Researcher: A methionine on a target helix, with an isoleucine and a leucine close by, marks this site on an SCP2 sterol-binding domain-containing protein from Pseudomonadota. The binder is a 76-residue minibinder that meets it with two helices.

The target sequence is: MSPRELLHQLPSVFNKVAAGPLRCTIQFIASESAYVTVADGTCTVCDGTAPDADLVVTLSDKYLVELLKGKLNPAIGLMLRKLKAEGNLDLGMSLTSLFDFSKL

The starting design is: SPALKRLIKKLIQMIKDFIRYVKNFIKDLIKELKESGLSDEKKLEIIKEGIEDLIKMAKRVIRKMKEAVEDYLASQ

Predicted complex (target, then binder):
Amino acid sequence: MSPRELLHQLPSVFNKVAAGPLRCTIQFIASESAYVTVADGTCTVCDGTAPDADLVVTLSDKYLVELLKGKLNPAIGLMLRKLKAEGNLDLGMSLTSLFDFSKL
Amino acid sequence: SPALKRLIKKLIQMIKDFIRYVKNFIKDLIKELKESGLSDEKKLEIIKEGIEDLIKMAKRVIRKMKEAVEDYLASQ
């Protein structure tokens, strides 16, 4: 229900086949921050700030909920300034491949 | 050869992924503009920006396809 609780559900909708050998950390900054680590075909979520995020996504709680529920396209969110992204933007474009947001 | 078949499958998958990306991008952009309440002039400005973003993504995909071919050639 909350953005933080939704973020912690990401492992349940993770597509390990699409991830393949990918290793990355994606930081989400909202009212409560958490980061998602993809490595070795697994996905984990930790609260707080990652030491070495490859991509940092900043957005309101509202837009984070919309993103996680598949109601906000990340590329369009960036274009319309509903979110800010710094770092490896190719990872941002891969989000919908890595996670099935329709199941959240 | 098996290696060449793997390359061709990779290139085909990259094209399929890009086509799906474009379809979803256009669908979602139309939805956002329909729900926006913006003027026609502002909507056209956003559509132009979206097209430029699609062009940038196409260039990125083409670069990755070229890199895949170069990696294959280096391994032969």

What kind of evidence do we have?

Modeller: All the structures and binding outcomes here are computed, not measured. Each round makes replacements in the binder and is compared with the working design, the best one so far.

Researcher: Take E32D. On the binder's first helix, E32 rests against target I76 and L80 and forms a salt bridge with K82. What does shortening it do?

Modeller: Predicted binding is much weaker, and the variant has no reliable placement on the target. Aspartate keeps the charge but is one carbon shorter, so reach probably matters here. E32 stays.

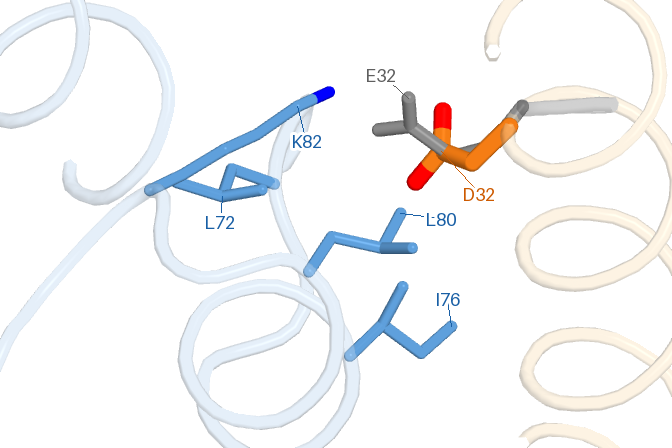
E32D beside target L72, I76, L80 and K82, with the old side chain gray, the new one orange and target residues blue. Only one of the repeated predictions is pictured each time, with dashes for its possible hydrogen bonds; the text follows the consensus of the predictions, so the two can differ.

Researcher: What about N24L, G50E and D53T together? Binder N24 grazes target N73, while G50 and D53, on the second helix, graze target M79.

Modeller: The set is predicted to be very harmful and is dropped. No convincing complex emerges. A glutamate in place of glycine might crowd target M79, but the three effects cannot be separated.

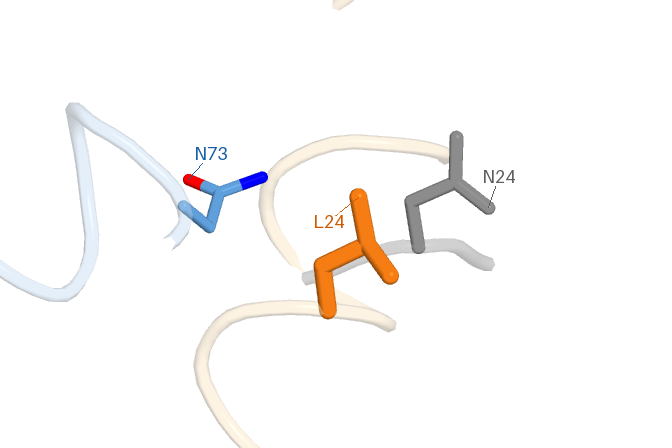
N24L near target N73.

Researcher: Next come G50N, M57L and R60A. Binder G50 lies by target M79, binder M57 leans on target M93, and binder R60 pairs with target D90.

Modeller: These are expected to reduce affinity sharply, so the starting design stands. The binding arrangement becomes uncertain. Alanine cannot make the salt bridge, which may contribute, though either of the other replacements could matter too.

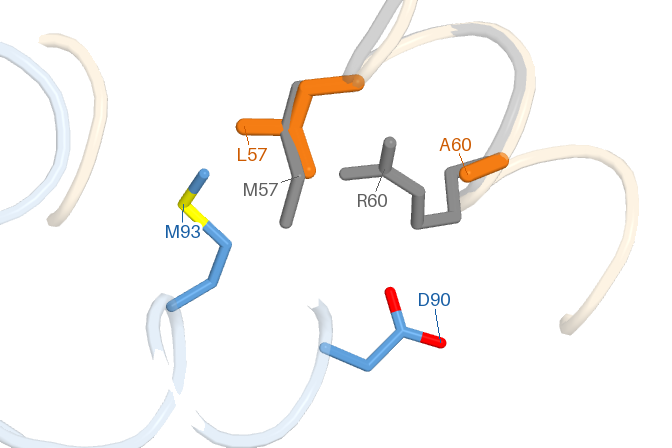
M57L and R60A with target D90 and M93, the variant overlaid on the earlier design's pose.

Researcher: And Y21S, L29F and E49H? Y21 contacts target M93, L29 brushes target I76 and M79, and E49 lies against that same methionine.

Modeller: Predicted binding is far weaker, with no dependable pose, and none is kept. Losing one aromatic ring and adding bulk elsewhere could upset the fit, but no single replacement can be blamed.

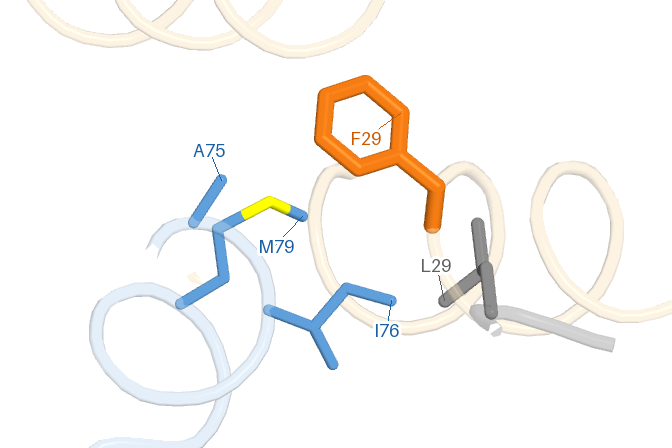
L29F next to target A75, I76 and M79.

Researcher: Binder D28 touches target N73 and hydrogen-bonds to it. How does D28Q fare?

Modeller: It is predicted to be harmless but no real gain, so D28 stays. The longer, neutral glutamine hydrogen-bonds to the backbone of target G70, L72 and N73 and lies along K71 through N73. Binder Y21 gains a hydrogen bond to target N73 and contact with T96, and binder F25 also reaches N73. However, F25 leaves target A75 and M79, and binder K64 loses its salt bridge to target D90. The gains and losses may cancel.

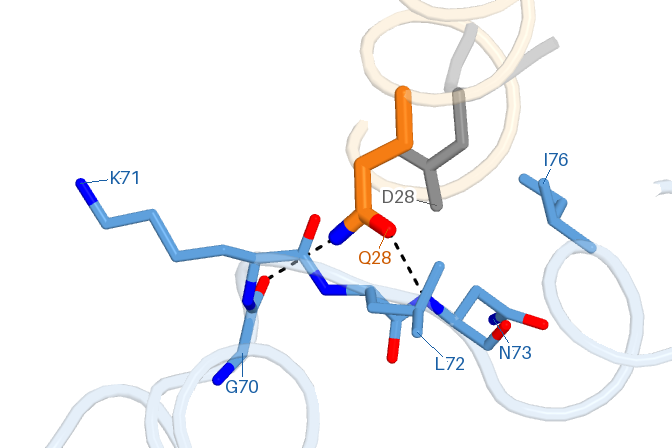
D28Q with target G70, K71, L72, N73 and I76.

Researcher: What does L29V do alone? The leucine makes only light contact with target I76 and M79.

Modeller: It is expected to reduce affinity greatly and is set aside. The binder finds no well-defined position. Those light contacts hardly explain it; perhaps valine, shorter and less suited to helices, disturbs the binder's own packing.

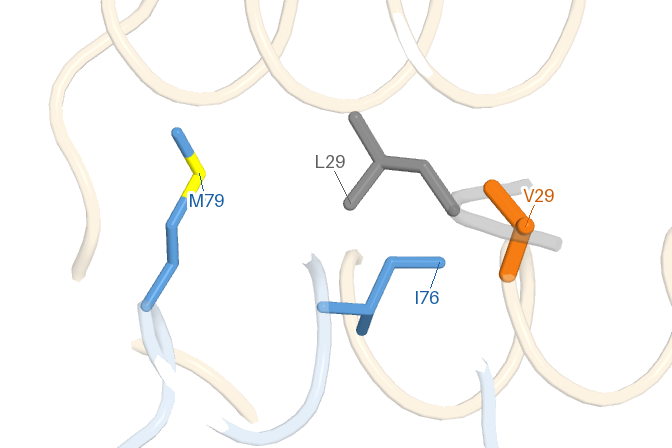
L29V near target I76 and M79.

Researcher: K64I replaces a lysine that forms a salt bridge with target D90. What follows?

Modeller: Much weaker predicted binding, so K64 remains. There is no trustworthy complex to inspect. The bridge disappears with D28Q at no net cost, so its loss may not be the whole reason. A branched, nonpolar side chain may also suit this spot poorly.

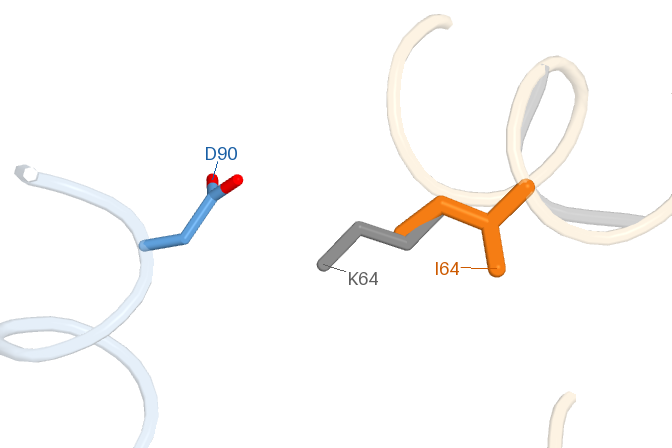
K64I and target D90, with the variant laid onto the earlier design's pose.

Researcher: Now E52D, D53H and R60K. E52 has no lasting target contact, D53 skims target M79, and R60 bridges to target D90.

Modeller: Predicted binding is much stronger, and all three enter the working design. H53 nestles against target A75, M79 and M93, K60 keeps the salt bridge, and D52 stays out of contact. Target N73 gains a hydrogen bond from binder Y21 and contact with F25, while losing binder D28; F25 also leaves target A75. A histidine ring plausibly suits that nonpolar patch better than a charged aspartate, although this round does not isolate it.

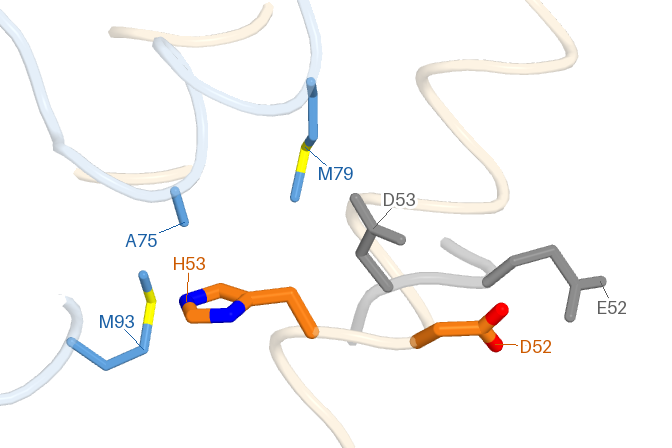
D53H and E52D with target A75, M79 and M93.

Researcher: From there, consider F25H, L38V and K60T. F25 covers target N73, I76 and M79, L38 in the binder's loop grazes target L80, and K60 pairs with target D90.

Modeller: Together they are predicted to be very harmful and are not adopted. No pose is reliable. Both a more polar ring at 25 and the missing charge at 60 are possible causes, and L38V cannot be excluded.

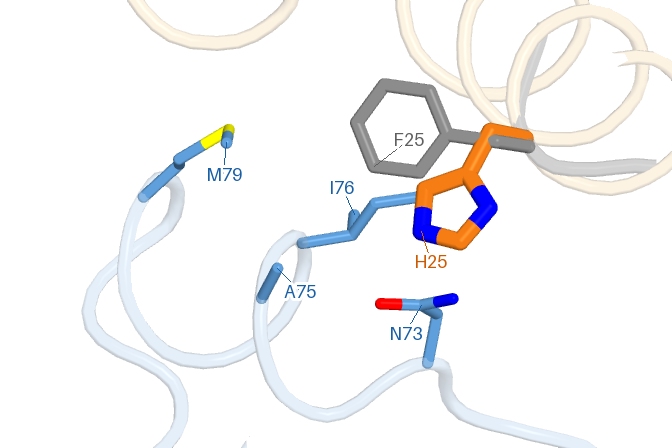
F25H with target N73, A75, I76 and M79, the variant superposed on the earlier design's pose.

Researcher: What of E32H, where the glutamate still meets target I76 and L80 and bridges to K82?

Modeller: It is expected to reduce affinity, so the working design keeps E32. Histidine contacts target L72, I76, L80 and K82 and hydrogen-bonds to K82. In this setting, the added packing may not repay the lost charge pairing.

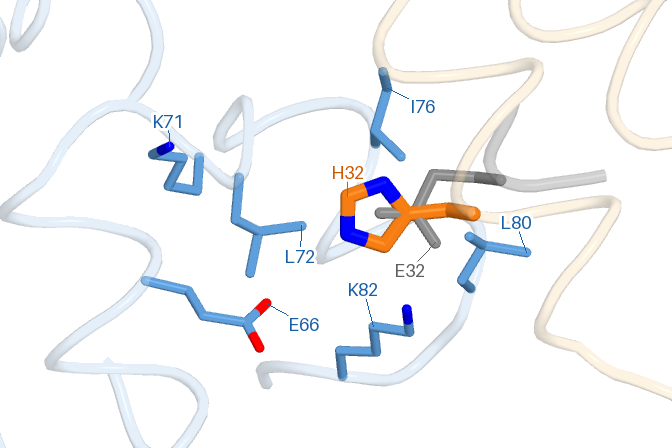
E32H among target E66, K71, L72, I76, L80 and K82.

Researcher: F25R changes only the phenylalanine lying on target N73, I76 and M79. What is the prediction?

Modeller: Predicted binding is far weaker, and F25 stays. The variant cannot be placed with confidence. A flexible, charged arginine is probably a poor substitute for a nonpolar ring against isoleucine and methionine.

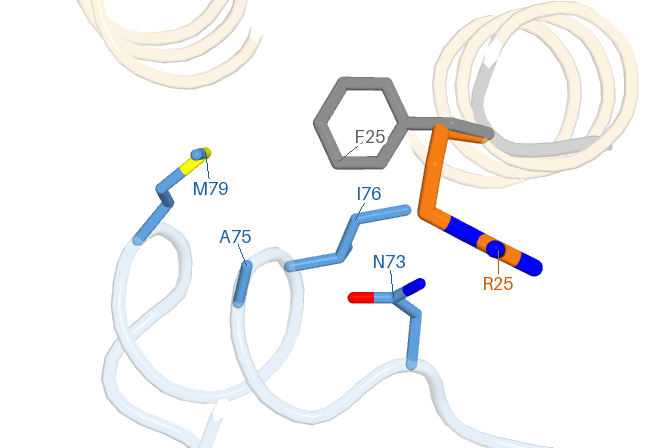
F25R with target N73, A75, I76 and M79, the variant set onto the earlier design's pose.

Researcher: How about D28Q in the present working design, where D28 only brushes target I76?

Modeller: Here it is predicted to be helpful and is carried forward. Q28 hydrogen-bonds to the backbone of target N73. The aspartate has already lost its own bond to N73 in this design, so glutamine may now add an interaction instead of trading one.

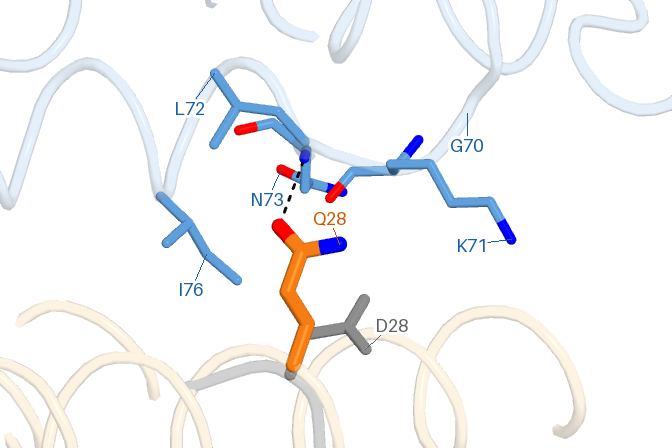
D28Q alongside target G70, K71, L72, N73 and I76.

Researcher: Next are E49M, K56Y and K60R. E49 sits on target M79 and K56 on target M93. In this model, K60 only skims target D90, M93 and S94.

Modeller: Predicted binding is about the same, so the working design is unchanged. M49 keeps contact with target M79. Y56 keeps target M93 and hydrogen-bonds to D90, while R60 rests against target D90, forms a salt bridge with it and hydrogen-bonds to S94. These polar bonds may gain little over bonds to water, or the replacements may offset each other.

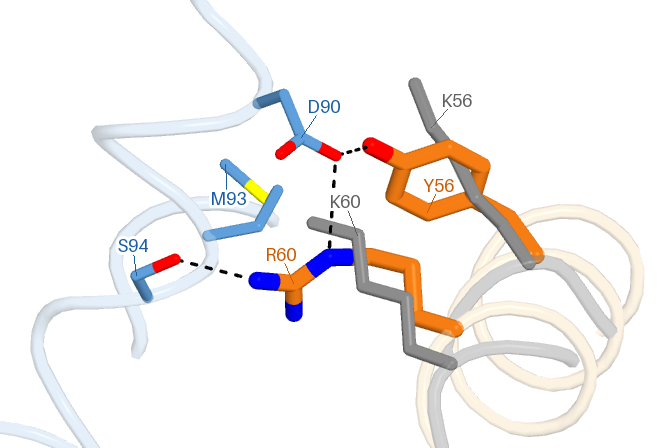
K60R and K56Y with target D90, M93 and S94.

Researcher: And G50W, at the glycine just within reach of target M79?

Modeller: That is expected to reduce affinity severely and is discarded. No clear binding arrangement remains. There is probably little room here, which also fits the two combinations that enlarge this residue.

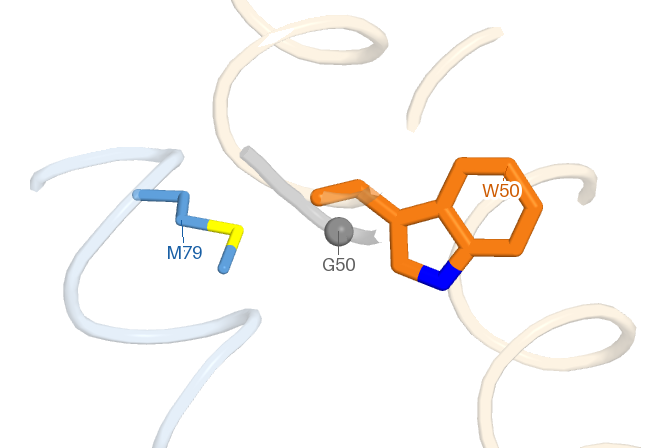
G50W beside target M79.

Researcher: Binder Y21 now hydrogen-bonds to target N73. What happens with Y21W?

Modeller: It is predicted to be very harmful, so tyrosine is retained. Tryptophan makes only glancing contact with target N73 and T96. Its larger ring lacks the hydroxyl, and the lost hydrogen bond is a likely cause.

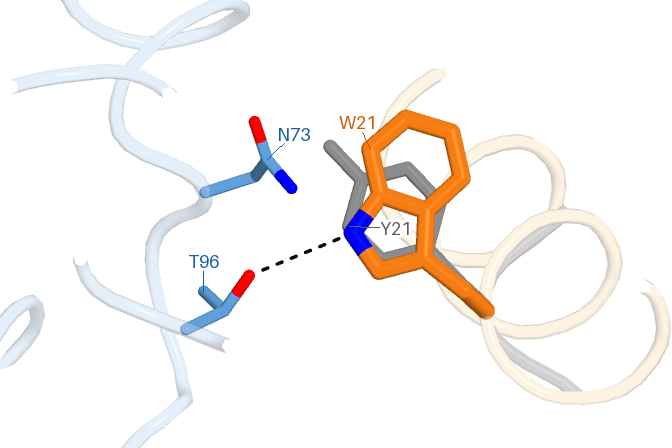
Y21W near target N73 and T96.

Researcher: What does E32H do in this working design? E32 again touches target I76 and L80 and pairs with K82.

Modeller: This time it is expected to enhance affinity, and it is kept. H32 contacts target L72, I76, L80 and K82 and hydrogen-bonds to K82 as before, but also bonds to the backbone of target K71. Binder Q28 gains contact with K71 too. D28Q is the only sequence difference between the two E32H rounds, which suggests that glutamine and histidine cooperate in holding this target loop.

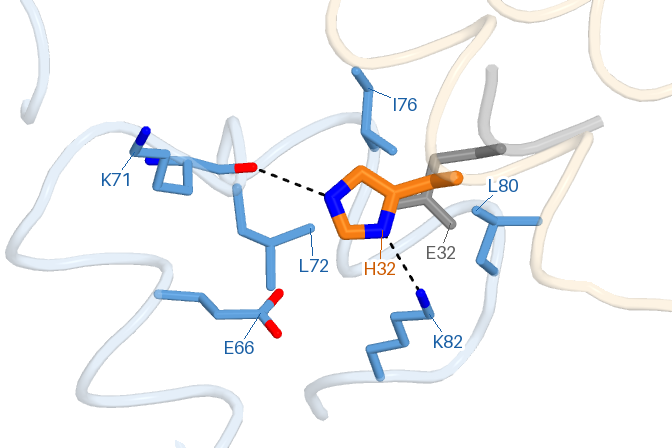
E32H with target E66, K71, L72, I76, L80 and K82.

Researcher: Binder L29 now rests on target I76. How does L29W compare?

Modeller: Predicted binding is much weaker, and leucine stays. Despite its size, tryptophan scarcely reaches target I76. Taken with L29V, this suggests a space fitted to leucine's shape.

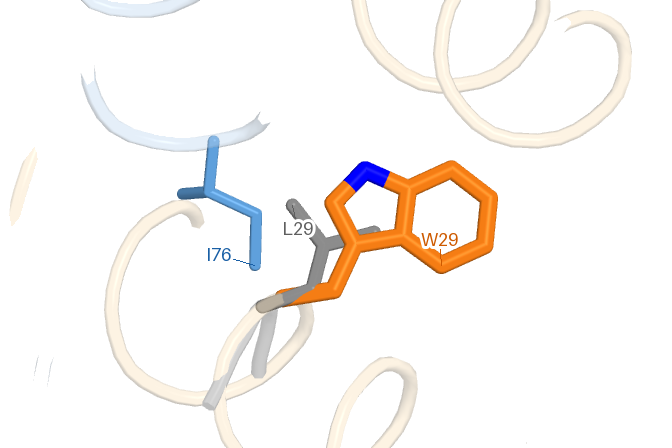
L29W next to target I76.

Researcher: What about K42S, at a second-helix lysine with no persistent target contact?

Modeller: It is predicted to be harmless, with no clear benefit, and is not taken up. Serine makes no steady contact either, so this position probably contributes little to the interface.

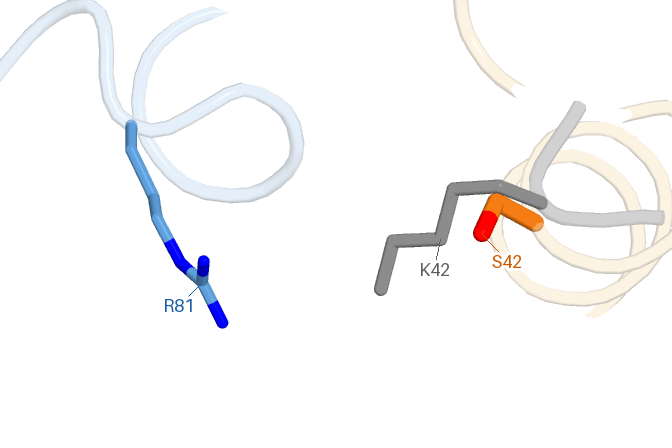
K42S with target R81.

Researcher: Consider Q28I, L38M and E49S. Q28 bonds to the backbone of target G70 and N73 and touches K71 and L72. L38 grazes target L80, and E49 lies on target M79.

Modeller: The combination is expected to reduce affinity greatly and is dropped. The binder shifts: I28 meets target A75 and I76, M38 has no stable contact, and S49 hardly reaches target M79. Binder R20 gains a salt bridge to target D90. Y21 trades its bond to target N73 for contact with M93, and F25 moves from target N73 and I76 to A75. Isoleucine's side chain cannot hydrogen-bond, which might release the loop, but its effect is not isolated.

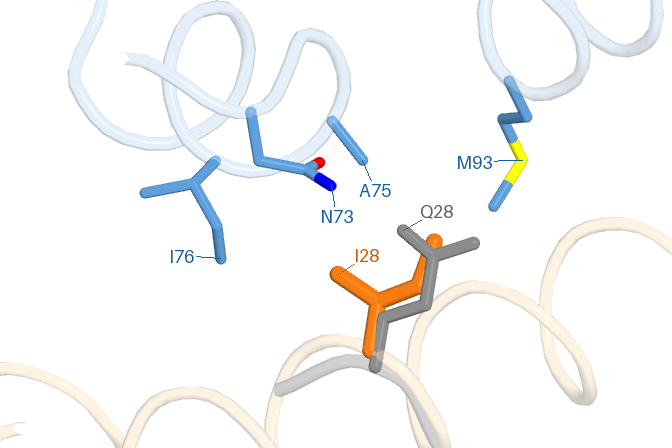
Q28I with target N73, A75, I76 and M93, the old binder overlaid on the new pose.

Researcher: Which design comes out best overall?

Modeller: The one carrying D28Q, E32H, E52D, D53H and R60K. Its predicted binding is much stronger than the starting design's, and its interface is modelled with confidence.

Its sequence is: SPALKRLIKKLIQMIKDFIRYVKNFIKQLIKHLKESGLSDEKKLEIIKEGIDHLIKMAKKVIRKMKEAVEDYLASQ

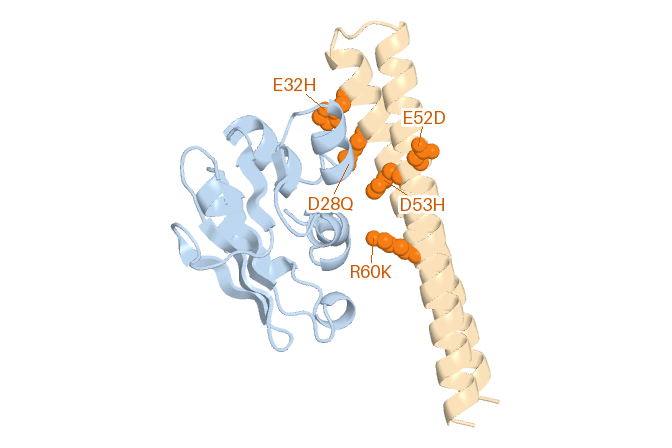
The whole final complex, with the target pale blue, the binder pale orange and side chains that differ from the start as orange spheres.

Researcher: So what does this target want from a binder?

Modeller: The predictions favor hydrogen bonds to the target loop from G70 to N73, next to close packing on its nonpolar helix surface. On the binder's first helix, that means tyrosine at 21 for target N73, glutamine at 28 for the loop backbone, and phenylalanine at 25 and leucine at 29 against target I76. Histidine at 32 reaches target K71, L80 and K82, but is favored only with Q28 present; beside D28, glutamate does better.

On the second helix, the favored design puts I46 against target L80, E49 against target M79, and H53 across target A75, M79 and M93. A positive side chain at 60 faces target D90. The evidence for 53 and 60 comes only from combined replacements.

The predictions disfavor arginine at 25, aspartate at 32, valine at 29, isoleucine at 64, and tryptophan at 21, 29 or 50, where glycine is best left alone. Extra contacts do not always strengthen predicted binding, and a replacement can be worth revisiting once its neighbours change.